Client: The target is a putative N-acetyltransferase from Saccharomycetales.

Target sequence: MSIRKLTVEDFEPAVKCITACFESDQVDRYLSHCDGRTEAEARKLDEEIFGYIIYAHLMNGLVITIGDFEGIACWMPPGKNMDDWWTILRSGMWRLNFKFGAEGRARYFNEFLPLLNETKARVLGPERDQNSWYLVYLGTLPTARGKGYSRKLVEYVTAMADADFLYCYLESSAFENRAIYERFGFTYKDTIHLKREKEPIPLEIMVREPNPIIPERAQRKPVKADSPKLQVQHVEDMEEQPAMAPAAKI

Starting nanobody: QVQLVESGGGLVQAGGSLRLSCAASGFTFDDYSMNWFRRAPGKEREFVAAIRWKDGPPFYTDSVQGRFTISRDHAKNTVSLQMNSLRPEDTAVYYCAAMSSVRGYFQLYWGQGTRVTVSA

Backbone model:
């Protein structure tokens, strides 16, 4: 299966795919299951939030699929974000002022977004915070698991990050995913918590350092005045992971 | 107190023009976008046009590109929307809004709205 880059024309199937992948995600439920909403109202709000985030990534980021919406990833490239006023207007995210009640606004605007932003800046430092690949969503439909889709979706970007000597960053809402991300070269850095429920909801912070490929003809690095983008194909093609799981949230 | 007051709405025939104005007071505008939104009968509010108060280019939703022009006047603390080649589907209440965003957190301030009706 090959990876396809999505455009705004793919908005509806992309949202459908992400919604299915994150149906049980505790961070998404934390943001939507408050303010007296019924289950049906909260799930509609989840889908709308996914829509705003997907659209923002279609505008400023990279949204990729494999198996024609059997797997999906949302990445924010170096120097890009979704928190400028234009992106908030175009994505429809401004509508959250009307869709959240007081508790939802407290959870999303006063807790969740500041915590994520402050954590990323702290863990990466100011320069890498602005100049890294950010994996925001990674999901595979349950029916498509075991096909190596998460590896392909991650390695599509980590290959570019390695070539450009850039870090990758994520927050994971699912405890079982740490080992999977470690196989992709991520290292655990910290756990942070959302605390407006009795049981705090953990998010695990993971960072991947670039791993340049050494050129095939040079085992002992040739003397170069140029870019360290010269690579050696001594890194074996890694096998697929036995299980894949969605990345945390936004 | 932030206050935004729209004016200039009315009834116009299709193909005609209107100019909306928004008078703003009660805050500094340096890091804000000034915006026009609209709400058609039975629909949710939608974005129409925006301009950064300090500087920068205007932005428009696709359906009004080339027909509507947003502008600002720093001396009068006003934002205007020149609406040309009006269509019946432009019929809505038009709202002036000021918005700031800091790292994903944002605040919106809304005017009361001005009604525009475009007859066939």

Consultant: Every structure and binding verdict here comes from computation, not from experiment.

Client: The first trial makes two CDR3 swaps, M99→L and Y105→G, numbering sequentially along each chain. M99 rests against the target's W85, I88 and L89, and Y105 against its F109. What happens?

Consultant: The result is a better predicted binder and becomes the parent, the design that further swaps build on. L99 keeps all of methionine's partners, while G105 only grazes target L113. Leucine may fit that hydrophobic patch more neatly, or losing the tyrosine may let the loop settle; the two effects cannot be separated.

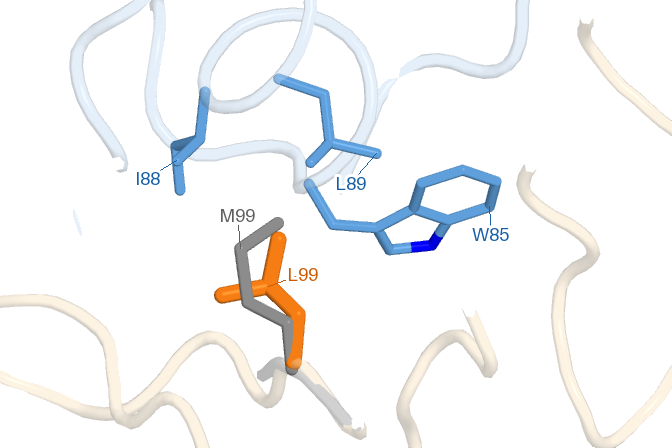
M99→L beside target W85, I88 and L89, with the old side chain in gray overlaid on the new pose, the new one in orange and target residues in blue. Each close-up shows one of several predicted models, with close polar atoms joined by dashes; some don't hold up in repeat predictions, and the text doesn't count them.

Client: The binder's F106, also in CDR3, sits among target I88, M93, W94 and F109. What does F106→W do?

Consultant: It gives a better predicted binder and is carried forward. The pose shifts, and W106 keeps those partners while adding target Y108, although the binder's L108 leaves target W94. The larger ring probably fills this hydrophobic pocket more completely.

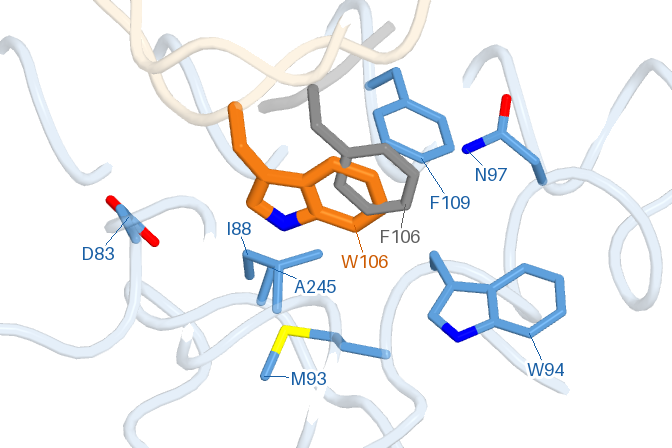
F106→W among target residues including I88, M93, W94 and F109.

Client: Next come R52→S in CDR2, with G105→Y and L108→M in CDR3. R52 lies against target W85, G105 skims target D83, L113 and N117, and L108 meets target N97.

Consultant: Predicted binding is about the same, so the parent stays. S52 still touches target W85, and M108 meets target W94. Y105 lies against the target's P114 and N117 and hydrogen-bonds to its E118. These added contacts may be worth little, or the other swaps may offset them.

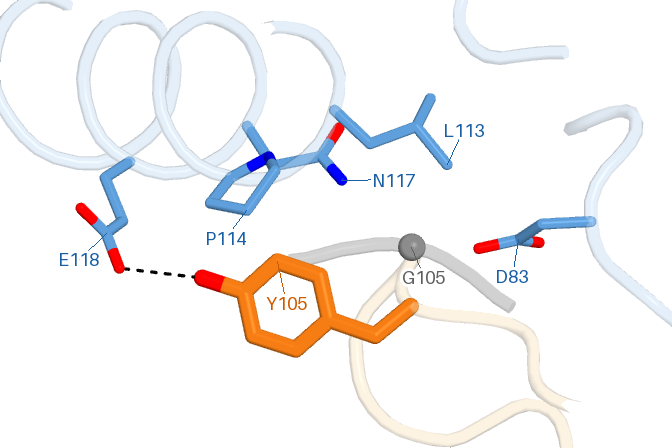
G105→Y with target D83, L113, P114, N117 and E118.

Client: What about R52→F and F59→W in CDR2, plus R103→K in CDR3? R52 contacts target W85, F59 contacts target W85 and W86, and R103 just brushes target E118.

Consultant: This is a far poorer predicted binder, and it is dropped. No reliable pose emerges, so there are no new contacts to read. Bulky rings at both CDR2 positions might crowd the target's tryptophans, but no single swap can be blamed.

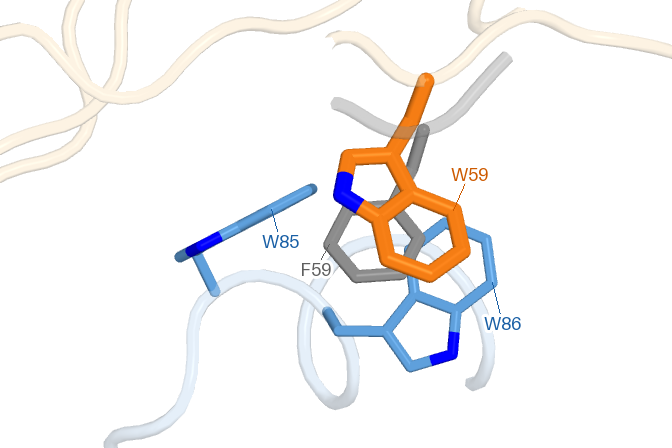
F59→W beside target W85 and W86.

Client: Another trial combines F59→V, R103→H and Q107→R. F59 and R103 have the contacts just described, and Q107, in CDR3, has no lasting partner.

Consultant: Together they make a better predicted binder, the new parent. V59 keeps target W86 but gives up W85, and H103 still only brushes target E118. R107 now lies along target F109 and hydrogen-bonds to its backbone. Arginine's long stem and donor-rich tip suit that double role, making it a plausible, though unisolated, source of the gain.

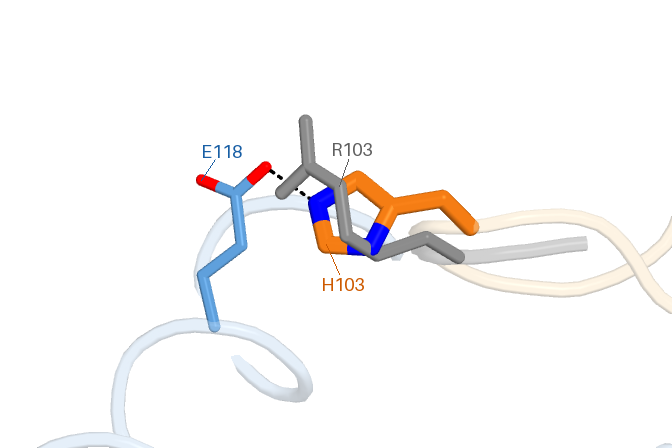
R103→H near target E118.

Client: The binder's A50, in CDR2, is in faint contact with target W85 and L89. How does A50→E fare?

Consultant: It yields a far poorer predicted binder and is discarded. E50 presses against target W85, while binder R107 gains a hydrogen bond to target N110 and binder L108 loses target N97. The likely cost is stripping water from a carboxylate beside hydrophobic side chains.

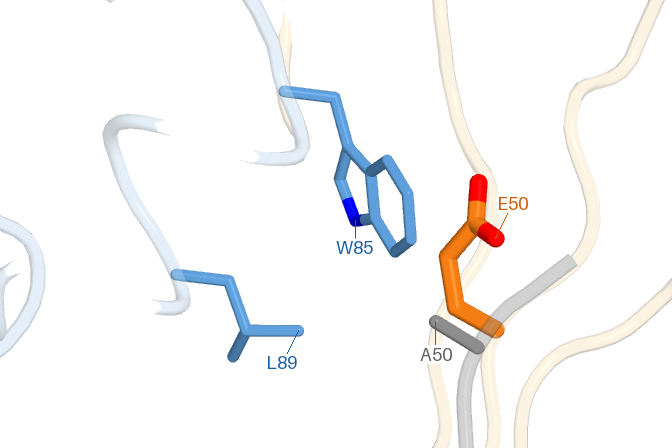
A50→E beside target W85 and L89.

Client: And D31→R, in CDR1, where the aspartate makes no steady contact with the target?

Consultant: Predicted binding is essentially unchanged, and the parent is retained. R31 only grazes target E236 and D237, and binder A50 settles against target W85. The new charge complements those acids, but such a glancing encounter probably adds little.

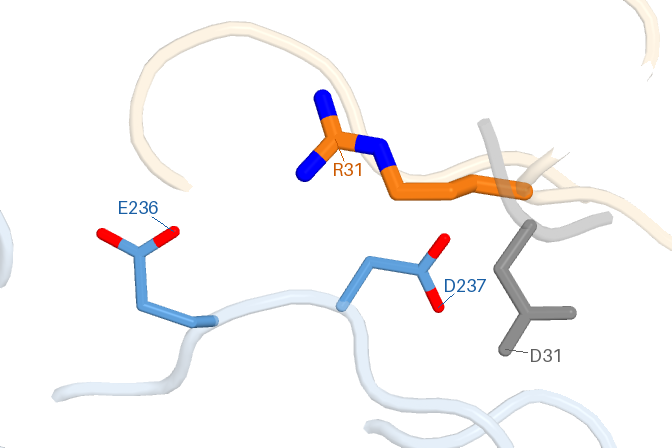
D31→R near target E236 and D237, with the old binder overlaid on the new pose.

Client: The parent's G105 lightly touches target D83, L113 and N117. What comes of G105→H?

Consultant: The variant is a poorer predicted binder, so glycine stays. H105 rests on target P114 and the backbone of binder G104 hydrogen-bonds to target N117, but binder L108 loses target N97. The loop may be rearranging unfavorably. Size alone is a doubtful explanation, since tyrosine is tolerated here alongside other swaps.

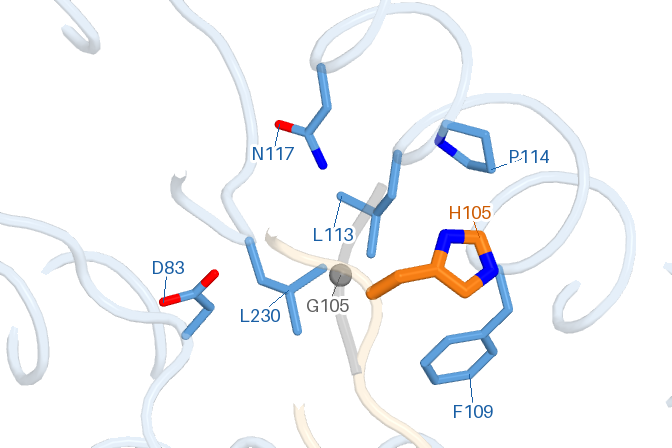
G105→H with nearby target residues including L113, P114 and N117.

Client: What about L99→V? That leucine nestles against the target's W85, I88 and L89.

Consultant: It is a comparable predicted binder, and the parent keeps leucine. V99 reaches the same partners, which suggests that a smaller branched aliphatic side chain serves this patch about equally well.

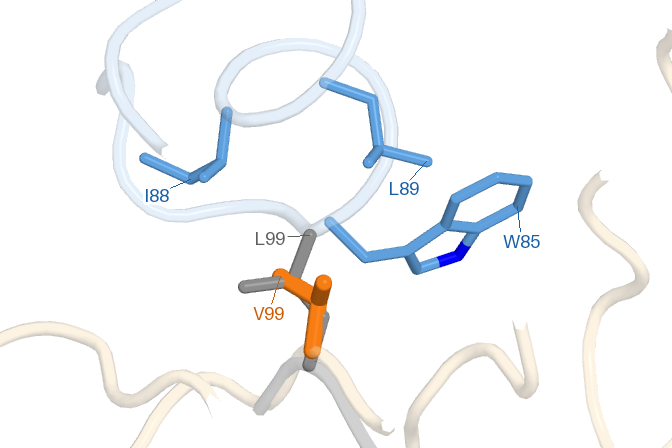
L99→V against target W85, I88 and L89.

Client: Now R107→V comes with L108→Y. R107 holds target F109 by both packing and a backbone hydrogen bond, and L108 touches target W94 and N97 in this parent.

Consultant: That pair makes a far poorer predicted binder and is not kept. The pose shifts: V107 has no stable partner, the new tyrosine retains only target W94, and binder L99 loses target L89. Contacts gained elsewhere, with target W85 and N117, apparently do not compensate. Valine cannot supply arginine's side-chain hydrogen bond, though the tyrosine's bulk may also contribute.

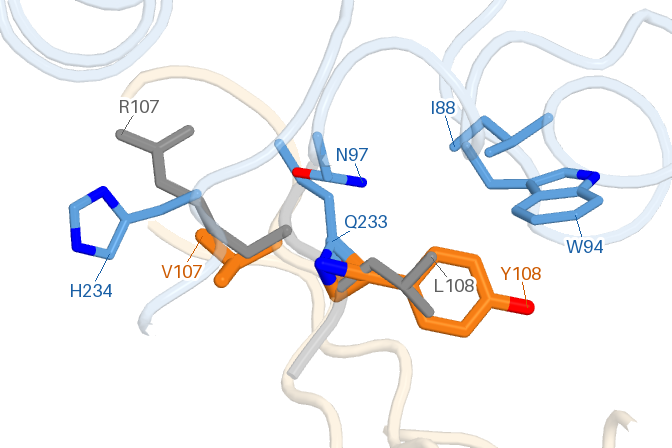
R107→V and L108→Y near target I88, W94 and N97, with the old binder overlaid on the new pose.

Client: What if D31→R is paired with P57→R in CDR2? Neither original residue has a steady target contact.

Consultant: The prediction hardly moves, and neither swap is adopted. Both arginines also lack a lasting partner, so extra positive charge away from the interface seems to offer nothing.

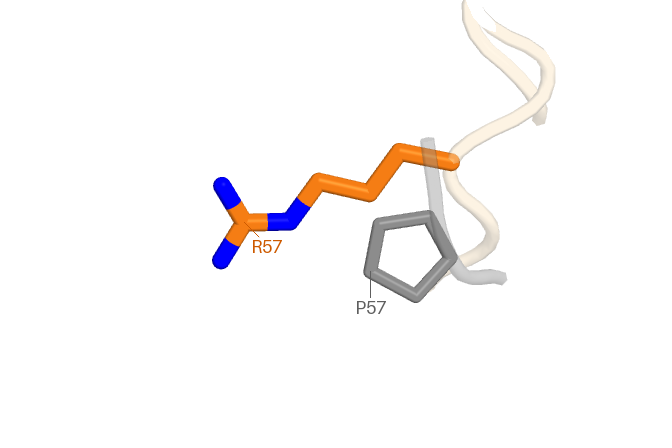
P57→R, with no target residue near enough to be drawn.

Client: How about R107→K with L108→F? Again, R107 engages target F109, and L108 lies against target W94 and N97.

Consultant: A poorer predicted binder results, leaving the parent in place. F108 preserves leucine's partners, but K107 makes no steady contact, and binder S101 loses its hydrogen bond to the backbone of target D83. Positive charge alone seems insufficient at 107, although the phenylalanine could share responsibility.

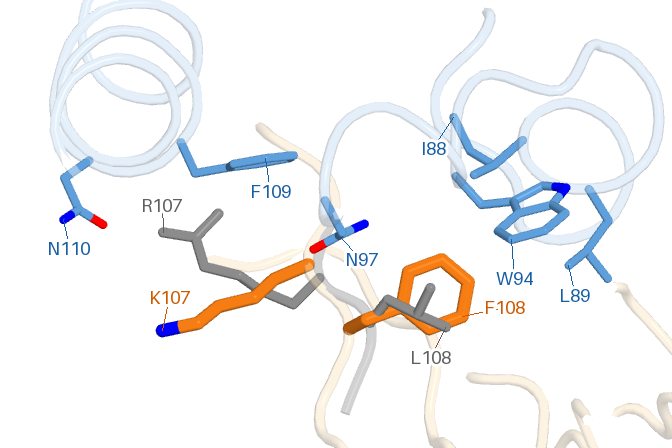
R107→K and L108→F with target residues including W94, N97, F109 and N110.

Client: The binder's H103 is at the edge of contact with target E118. What does H103→R, restoring the starting residue, do?

Consultant: This design is a better predicted binder and takes over as parent. R103 has no steady target contact, so the contacts do not explain the gain. It does hint that the earlier improvement involving histidine owes more to V59, R107 or both.

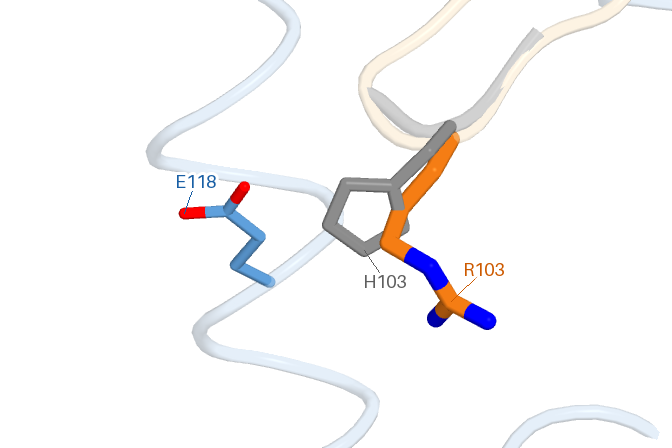
H103→R near target E118.

Client: Next are W106→D and L108→H. In this parent, W106 contacts target I88, M93, W94, Y108 and F109 and hydrogen-bonds to that tyrosine. The binder's L108 touches target N97 and F98.

Consultant: The outcome is a far poorer predicted binder, which is set aside. It has no trustworthy pose from which to read contacts. Putting a small charged group where a large ring fills a hydrophobic pocket is the likeliest cause, but the histidine's part is unknown.

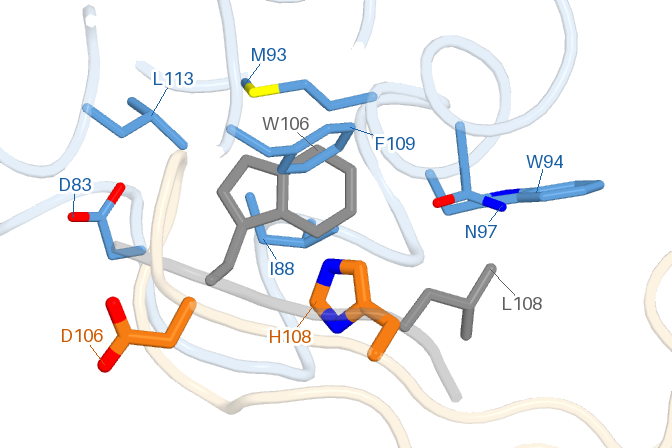
W106→D and L108→H overlaid on the parent's pose, near target I88, M93, W94, N97 and F109.

Client: And L99→F with G104→D, both in CDR3? L99 sits against target W85, I88 and L89, while G104 skims target L113, P114 and N117.

Consultant: Compared with the parent, which stays, this is a far poorer predicted binder. F99 retains only target I88, and D104 meets target P114. Binder W106 loses its hold on target Y108, and framework R45 loses its backbone hydrogen bond to target R95. The rigid ring may fit badly where aliphatic chains fit well, or aspartate may restrict a loop that needs glycine's flexibility.

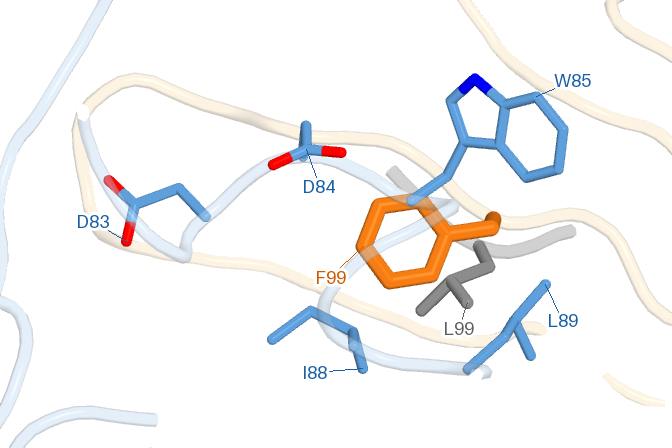
L99→F with target D83, D84, W85, I88 and L89.

Client: In CDR1, S33 lies against target W85. What follows from S33→D?

Consultant: It produces a far poorer predicted binder, so serine remains. D33 still touches target W85, but hydrogen bonds disappear between binder S101 and target D83, and between binder W106 and target Y108. As at position 50, an acid beside this tryptophan probably pays heavily for shedding water.

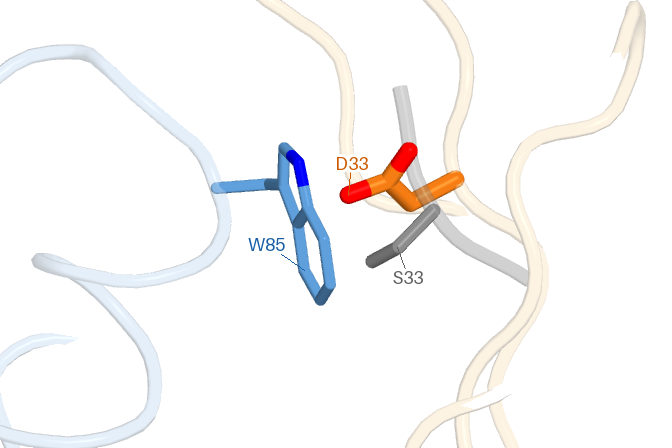
S33→D beside target W85.

Client: What about W106→V alone? The tryptophan sits among target I88, M93, W94, Y108 and F109, with its hydrogen bond to that tyrosine.

Consultant: The valine version is a far poorer predicted binder and is rejected. Of those partners, V106 keeps only I88, and it picks up packing and a backbone hydrogen bond with the target's terminal I250. Binder R107 loses target F109, and binder L108 loses target F98. Hydrophobicity alone seems inadequate: a large ring probably both fills the pocket and positions its neighbors.

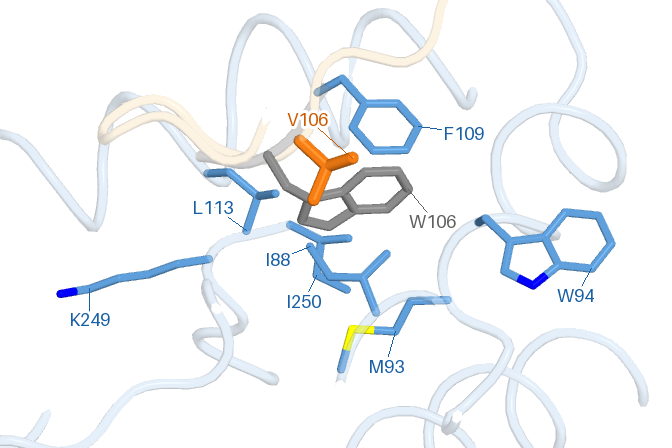
W106→V with target residues including I88, M93, W94, F109 and I250.

Client: Which design is best overall?

Consultant: It is the parent carrying F59→V, M99→L, Y105→G, F106→W and Q107→R, with arginine back at 103. It is a far better predicted binder than the starting nanobody, and its interface is modelled with confidence.

Final sequence: QVQLVESGGGLVQAGGSLRLSCAASGFTFDDYSMNWFRRAPGKEREFVAAIRWKDGPPVYTDSVQGRFTISRDHAKNTVSLQMNSLRPEDTAVYYCAALSSVRGGWRLYWGQGTRVTVSA

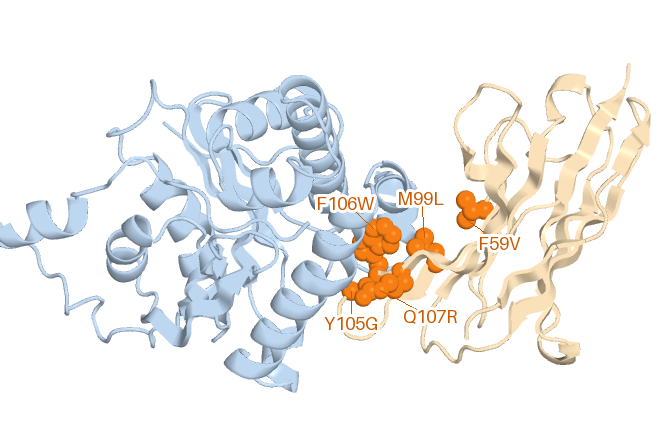
The whole final complex, with the target in pale blue, the binder in pale orange and side chains that differ from the start as orange spheres.

Client: So what does this target want from a binder?

Consultant: The predictions favor hydrophobic coverage of its aromatic-rich helices, led by CDR3. Binder position 106 wants a large aromatic, preferably tryptophan, among target I88, M93, W94, Y108 and F109. Position 99 suits leucine or valine against target W85, I88 and L89. Arginine at 107, bonding to the backbone of target F109, and leucine at 108 are also favored, though that evidence comes from combined swaps.

Around this core, binder S33 and R52 meet target W85, V59 meets target W86, and S101 bonds to the backbone of target D83. The framework, untested by swaps, covers target L89, W94 and F98 through F37, F47, R45 and W110, while its E44 forms a salt bridge with target R95.

The predictions disfavor acids at binder positions 33 and 50, a small residue at 106 and histidine in place of glycine at 105. Less certainly, they disfavor aromatic rings at 99 or 108. Adding positive charge at 31 or 57 brings no expected benefit.